The target is a YbjQ family protein from Neomegalonema.

Target sequence: MTLIMTIPEVPGHQIDRVLGVVTAESVQGVNIVKDVFAAVRDVVGGRSATLENMLRQCRDDCMRELDENARRMGADAVVGLRSDYFSANNMMILTLMGTAVTLRR

Starting minibinder sequence: DDDDDDDDDEELLNELIILYILIRIQYARILQVKRAYKEYPEYIDPESQRVFLAQYREYLNRFLNYFRKFLDVKKKLASQ

Folding the sequences together gives this model.
Amino acid sequence: MTLIMTIPEVPGHQIDRVLGVVTAESVQGVNIVKDVFAAVRDVVGGRSATLENMLRQCRDDCMRELDENARRMGADAVVGLRSDYFSANNMMILTLMGTAVTLRR
Amino acid sequence: DDDDDDDDDEELLNELIILYILIRIQYARILQVKRAYKEYPEYIDPESQRVFLAQYREYLNRFLNYFRKFLDVKKKLASQ
């Protein structure tokens, strides 16, 4: 599993090489999200565990893709991780991007 | 006719929104390339420099192509 950091460094390690930018995306249909949200909106207690689990799964899938893409580049870590969320019409798009690096021994 | 015009407008508006999102994604990727290049100048060897340049060119080409399509769709919508 590649080390994934939101900061520009990996604590306890020195960067050896910068390999390039690595990205990942996950796309979901907004109608499915709206249907789930509407179905659980009537739940007493307020929070929708189903919606939260779906969003977590979406992020986990996107993180897994990022890790796979970073490993294909030969990276030991991804630094400077950023995420963007886009919603439009019937779509939700989560994007991840970061800088793939190798670490010194 | 009027029904056809309404359907065409909705399709064009949807396409416009999707293109806008694609443009923003490419722009964010271009910024990431620039940030990485500025943040880690001493860690970029000739191979890494080739990768960064290729990525920059790819993201820029996508950005420009989506932007051209965006303007074209916007023009079609305005002519409706």

All structures and binding outcomes described here were predicted by computer, and none was measured in an experiment.

Trial 1 mutated glutamine 55 to leucine in the starting design, which served as the template, and predicted binding was much weaker. Gln55, on the binder's second helix, had rested against target Val21 and hydrogen-bonded to its backbone. Leucine's side chain cannot make that bond, which may explain the loss, although the variant could not be placed reliably on the target.

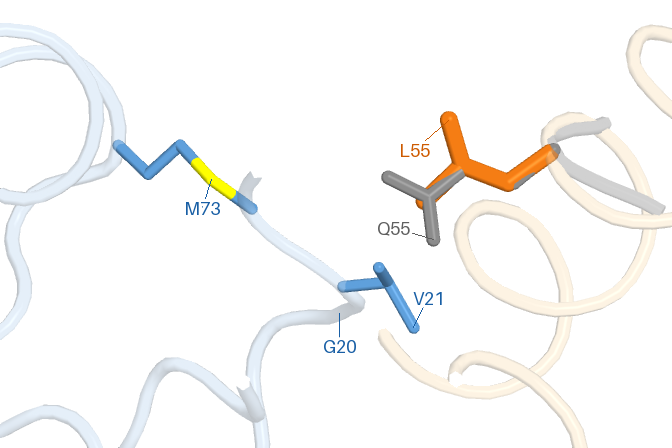
Glutamine 55 to leucine, overlaid on the earlier pose near target Gly20, Val21 and Met73, with the old side chain gray, the new one orange and target residues blue. These views use one predicted model apiece and draw its polar contacts as dashes; only those that persist from model to model count as bonds in the text.

Trial 2 changed glutamine 55 to asparagine, which was expected to reduce affinity sharply. Asparagine kept the amide but, being one carbon shorter, only grazed target Gly20 and Val21 and lost the hydrogen bond. Together with leucine, this suggested that the position needs both a polar tip and enough reach.

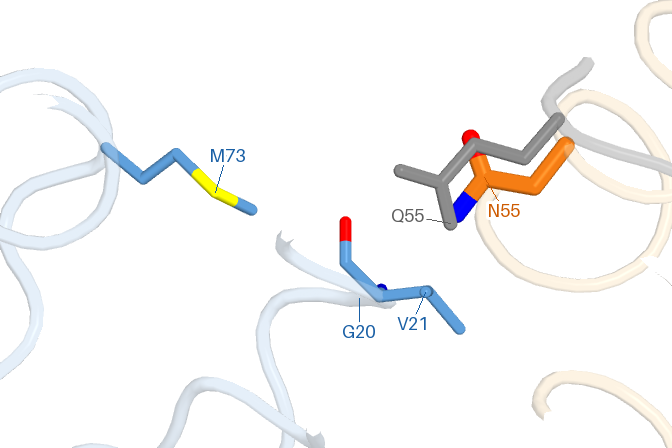
Glutamine 55 to asparagine, with target Gly20, Val21 and Met73.

In trial 3, asparagine 14 to aspartate left predicted binding about the same. Neither side chain held a steady contact with the target from this spot on the first helix, so the added charge apparently had little to act on.

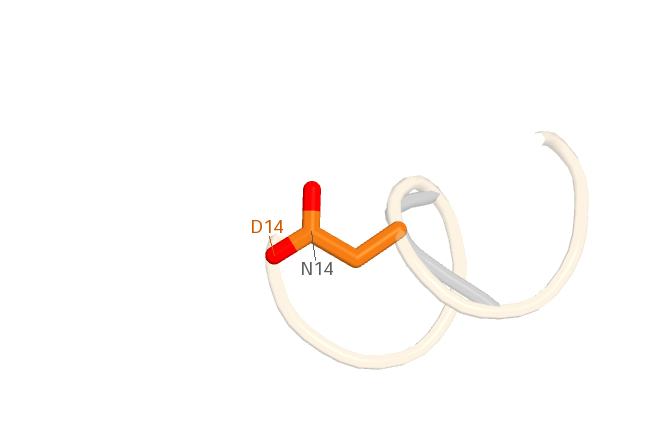
Asparagine 14 to aspartate, with the old binder overlaid on the new pose and no target residue close enough to draw.

Trial 4 mutated aspartate 45 to glutamate and gave weaker predicted binding. Asp45, in the loop between the binder's helices, had formed a salt bridge with target Arg17, whereas glutamate made only marginal contact. The charge was unchanged, so the extra length probably put the carboxylate out of position.

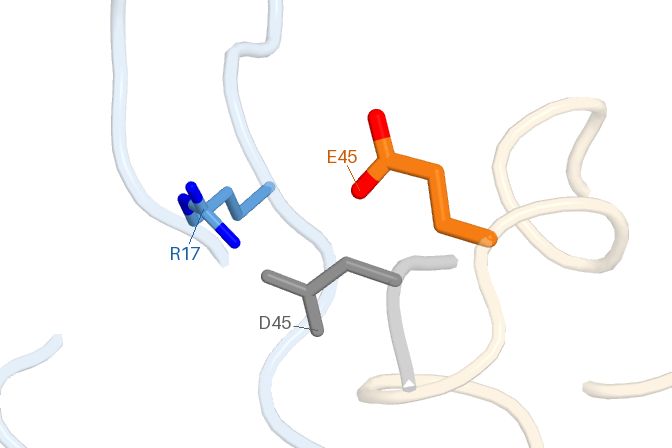
Aspartate 45 to glutamate, with target Arg17.

Tyrosine 43 to phenylalanine, in trial 5, made little difference to predicted affinity. In the binder's loop, Tyr43 had lain against target Ile15 and Val18, with a backbone-to-backbone hydrogen bond to Val18. Phenylalanine kept only the Ile15 contact, and the contacts do not explain why this cost so little.

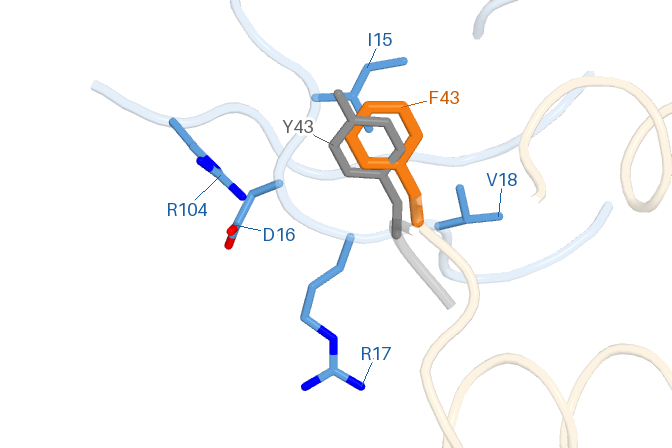
Tyrosine 43 to phenylalanine, with target Ile15, Asp16, Arg17, Val18 and Arg104.

Trial 6 changed valine 33 to leucine, a mutation expected to reduce affinity. Both side chains reached from the first helix to target Val21. The larger leucine may have fitted less comfortably, but the contacts showed no clear cause.

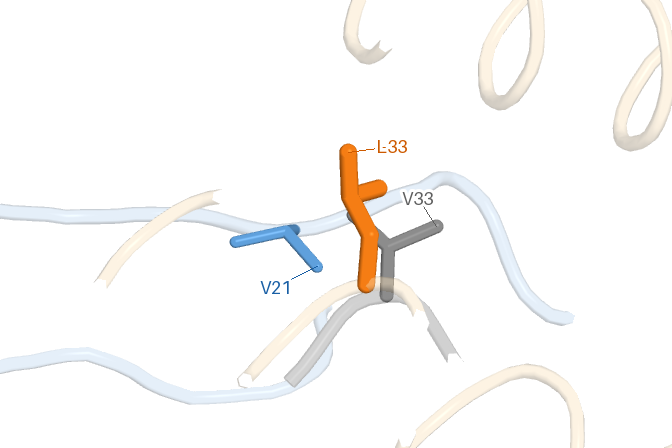
Valine 33 to leucine, with target Val21.

With aspartate 45 to glutamine in trial 7, predicted binding was weaker. The neutral amide could not form the salt bridge to target Arg17 and found no other steady partner. Since glutamate had also lost the bridge, both charge and short length seemed to matter.

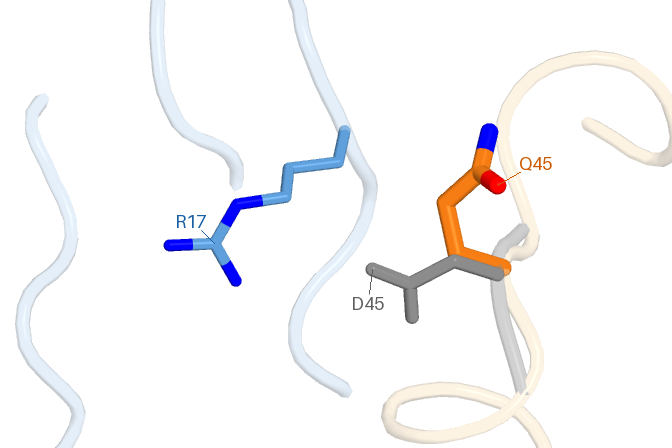
Aspartate 45 to glutamine, with target Arg17.

Trial 8 mutated glutamate 47 to tryptophan, with essentially no change in predicted binding. Glu47, on the second helix, had only brushed target Arg17, and tryptophan made no lasting contact. Binder Tyr43 also stopped packing against target Val18. A large hydrophobic ring apparently offers little without a surface to cover.

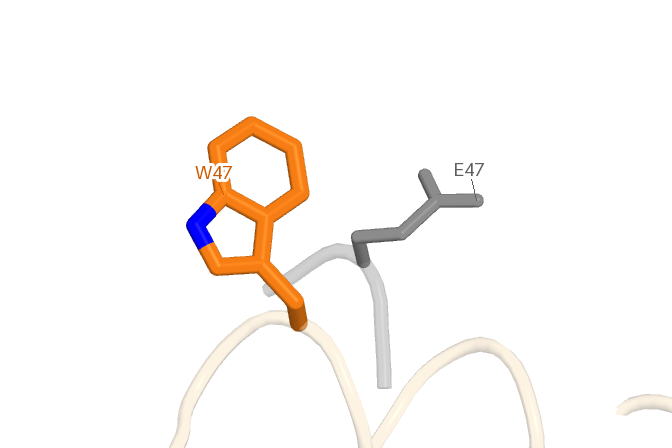
Glutamate 47 to tryptophan, with the old binder overlaid on the new pose and no target residue close enough to draw.

In trial 9, isoleucine 21 to valine was expected to leave affinity roughly unchanged. From the first helix, Ile21 had touched target Phe86 and Ala88, and the smaller valine kept only Phe86. Binder Arg35 also lost its contact with target Arg82. The Phe86 contact may have been the more important part of this residue's job.

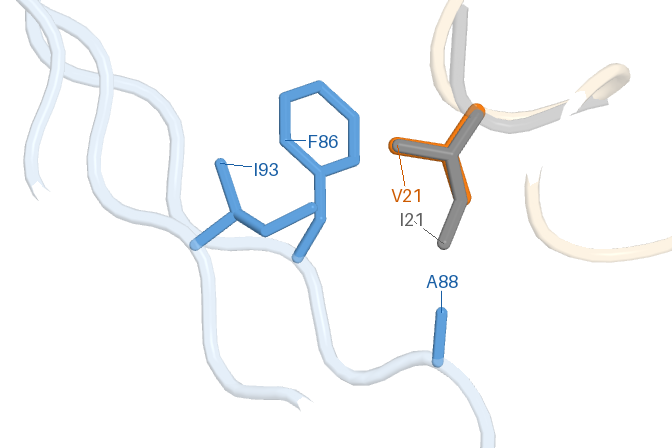
Isoleucine 21 to valine, with target Phe86, Ala88 and Ile93.

Trial 10 changed glutamate 39 to glutamine, and predicted binding stayed about level. At the end of the first helix, the neutral glutamine settled against target Pro8, which glutamate had only skimmed. Neither the charge nor this closer contact appeared to count for much.

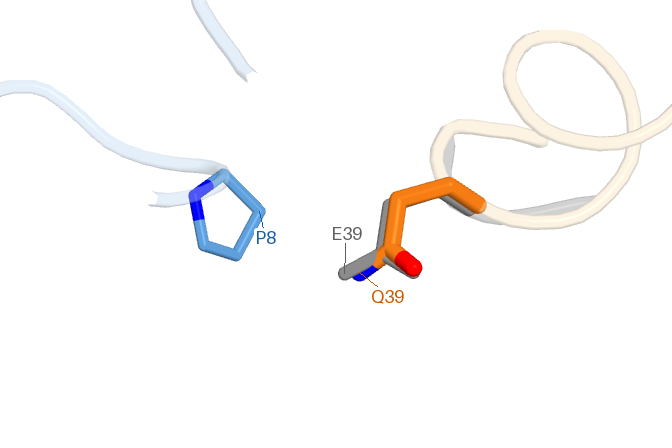
Glutamate 39 to glutamine, with target Pro8.

Phenylalanine 52 to tyrosine, in trial 11, made predicted binding far weaker. Phe52, on the second helix, had covered target Val18 and Gly20. Tyrosine kept Val18 but lost Gly20, and binder Tyr40 lost its own contact with Val18. Glycine lets a partner lie close to the backbone, so the added hydroxyl may have been too bulky or too polar for the space.

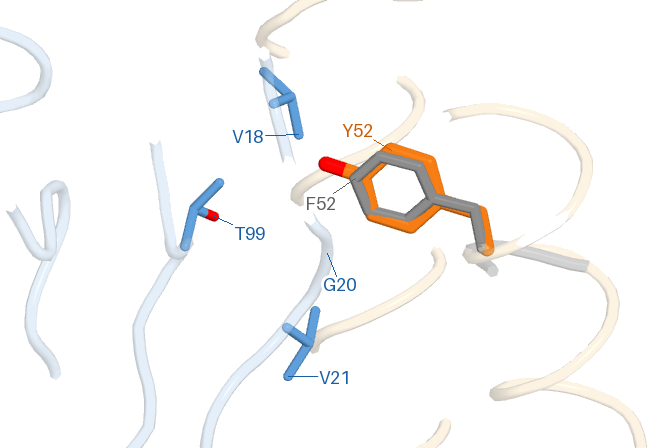
Phenylalanine 52 to tyrosine, with target Val18, Gly20, Val21 and Thr99.

Trial 12 mutated arginine 29 to tyrosine, which was expected to enhance affinity. Arg29, on the first helix, had touched target Thr23 and formed a salt bridge with Glu25. Tyrosine lay against Thr23, Glu25 and Met97 and hydrogen-bonded to Glu25. Its ring probably covered more of the target's strands while its hydroxyl still gave the carboxylate a partner. This variant became the template.

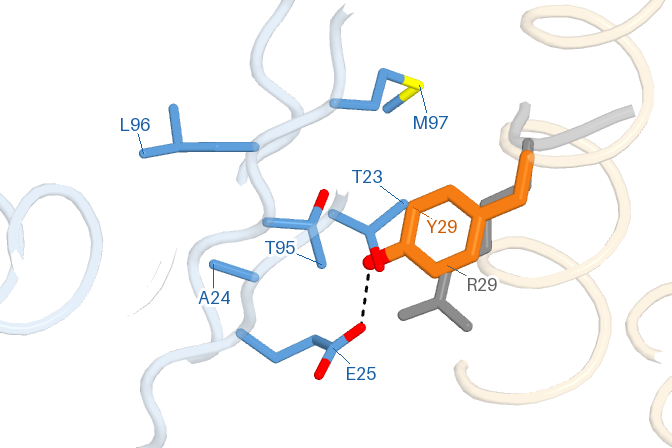
Arginine 29 to tyrosine, with target Thr23, Ala24, Glu25, Thr95, Leu96 and Met97.

In trial 13, asparagine 14 to lysine left predicted binding close to that of the new template. Asn14 had lacked a steady partner, while lysine touched target Asn89 and made a backbone hydrogen bond to it. Given the similar result with aspartate, the position seemed indifferent to charge.

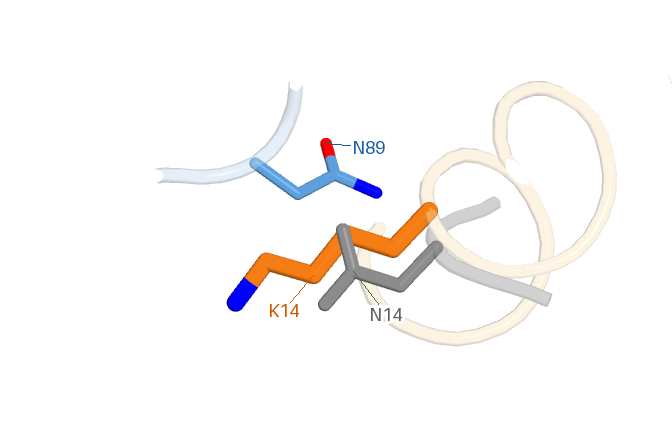
Asparagine 14 to lysine, with target Asn89.

Trial 14 changed isoleucine 17 to asparagine, and predicted binding weakened. In the template, Ile17 on the first helix made only slight contact with target Ala88. Asparagine hydrogen-bonded to target Asn89, binder Asn14 also engaged Asn89, and binder Ile21 gained contact with Ala88. These gains do not explain the result, though asparagine's poor helix-forming tendency or the loss of hydrophobic surface might.

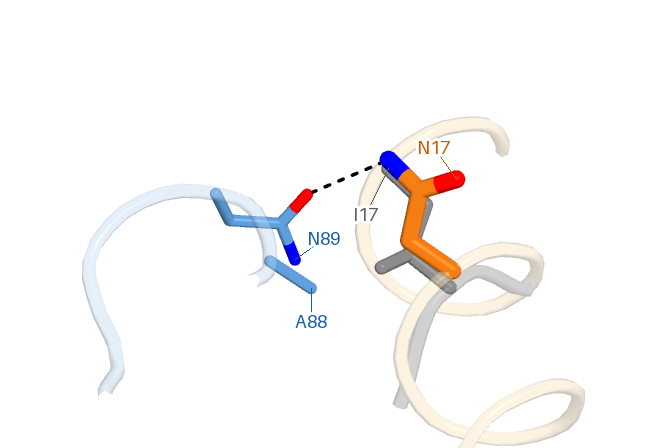
Isoleucine 17 to asparagine, with target Ala88 and Asn89.

Isoleucine 25 to aspartate, in trial 15, was expected to reduce affinity greatly. Ile25, on the first helix, had nestled against target Phe86 and Thr95, and the variant had no dependable bound position. Burying a carboxylate against a largely nonpolar patch is costly, which probably accounted for the loss.

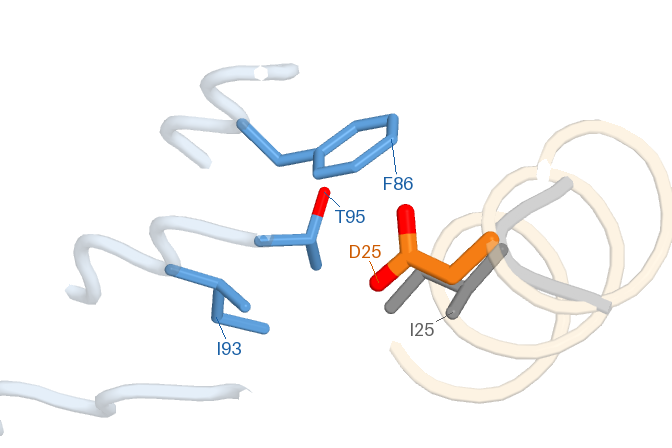
Isoleucine 25 to aspartate, overlaid on the earlier pose near target Phe86, Ile93 and Thr95.

Trial 16 mutated phenylalanine 52 to leucine and gave stronger predicted binding. Leucine kept the contact with target Gly20 and gave up Val18, which binder Ile44 now touched. Binder Tyr43 stopped packing against Val18, and binder Ala36 lost contact with target Thr99. Set beside the tyrosine result, this suggested that a smaller nonpolar side chain sits better over Gly20. The mutation was kept.

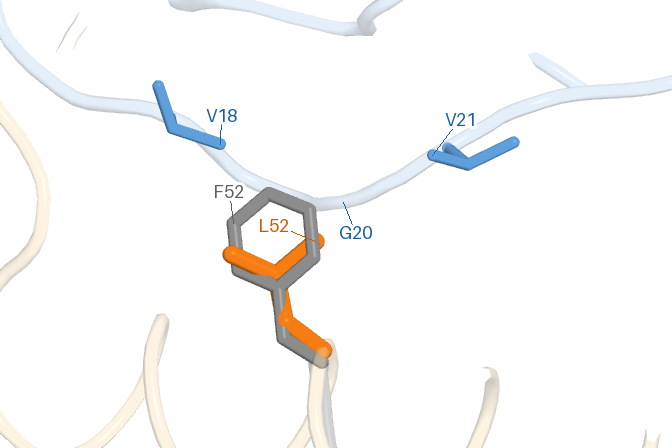
Phenylalanine 52 to leucine, with target Val18, Gly20 and Val21.

The best design overall carried arginine 29 to tyrosine and phenylalanine 52 to leucine. Its predicted binding was much stronger than the starting design's, and its interface was modelled with confidence.

Final sequence: DDDDDDDDDEELLNELIILYILIRIQYAYILQVKRAYKEYPEYIDPESQRVLLAQYREYLNRFLNYFRKFLDVKKKLASQ

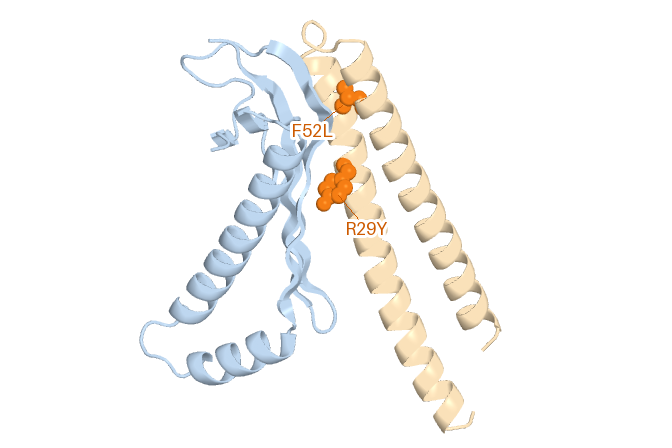
The final complex, with the target pale blue, the binder pale orange and the side chains that differ from the start shown as orange spheres.

For this target, the predictions favor a first helix that lays nonpolar side chains across the strands: isoleucine at binder position 25 against Phe86 and Thr95, isoleucine or valine at 21 against Phe86, and valine at 33 against Val21. Tyrosine suits binder position 29, where it covers Thr23 and Met97 and hydrogen-bonds to Glu25. The binder's loop and second helix follow the target strand from Arg17 to Val21. Here the predictions favor aspartate at 45 for Arg17, leucine at 52 over Gly20, and glutamine at 55 for the backbone of Val21. Binder Gln32, Tyr40 and Ser48 also hydrogen-bond to the target, at Thr99 and the backbones of Pro8 and Val18 respectively, but they were never varied.

The predictions disfavor aspartate at binder position 25, asparagine at 17, leucine at 33, tyrosine at 52, a longer acid or amide at 45, and a shorter or nonpolar side chain at 55. Positions 14, 39, 43 and 47 tolerated the mutations tried but gained nothing from them.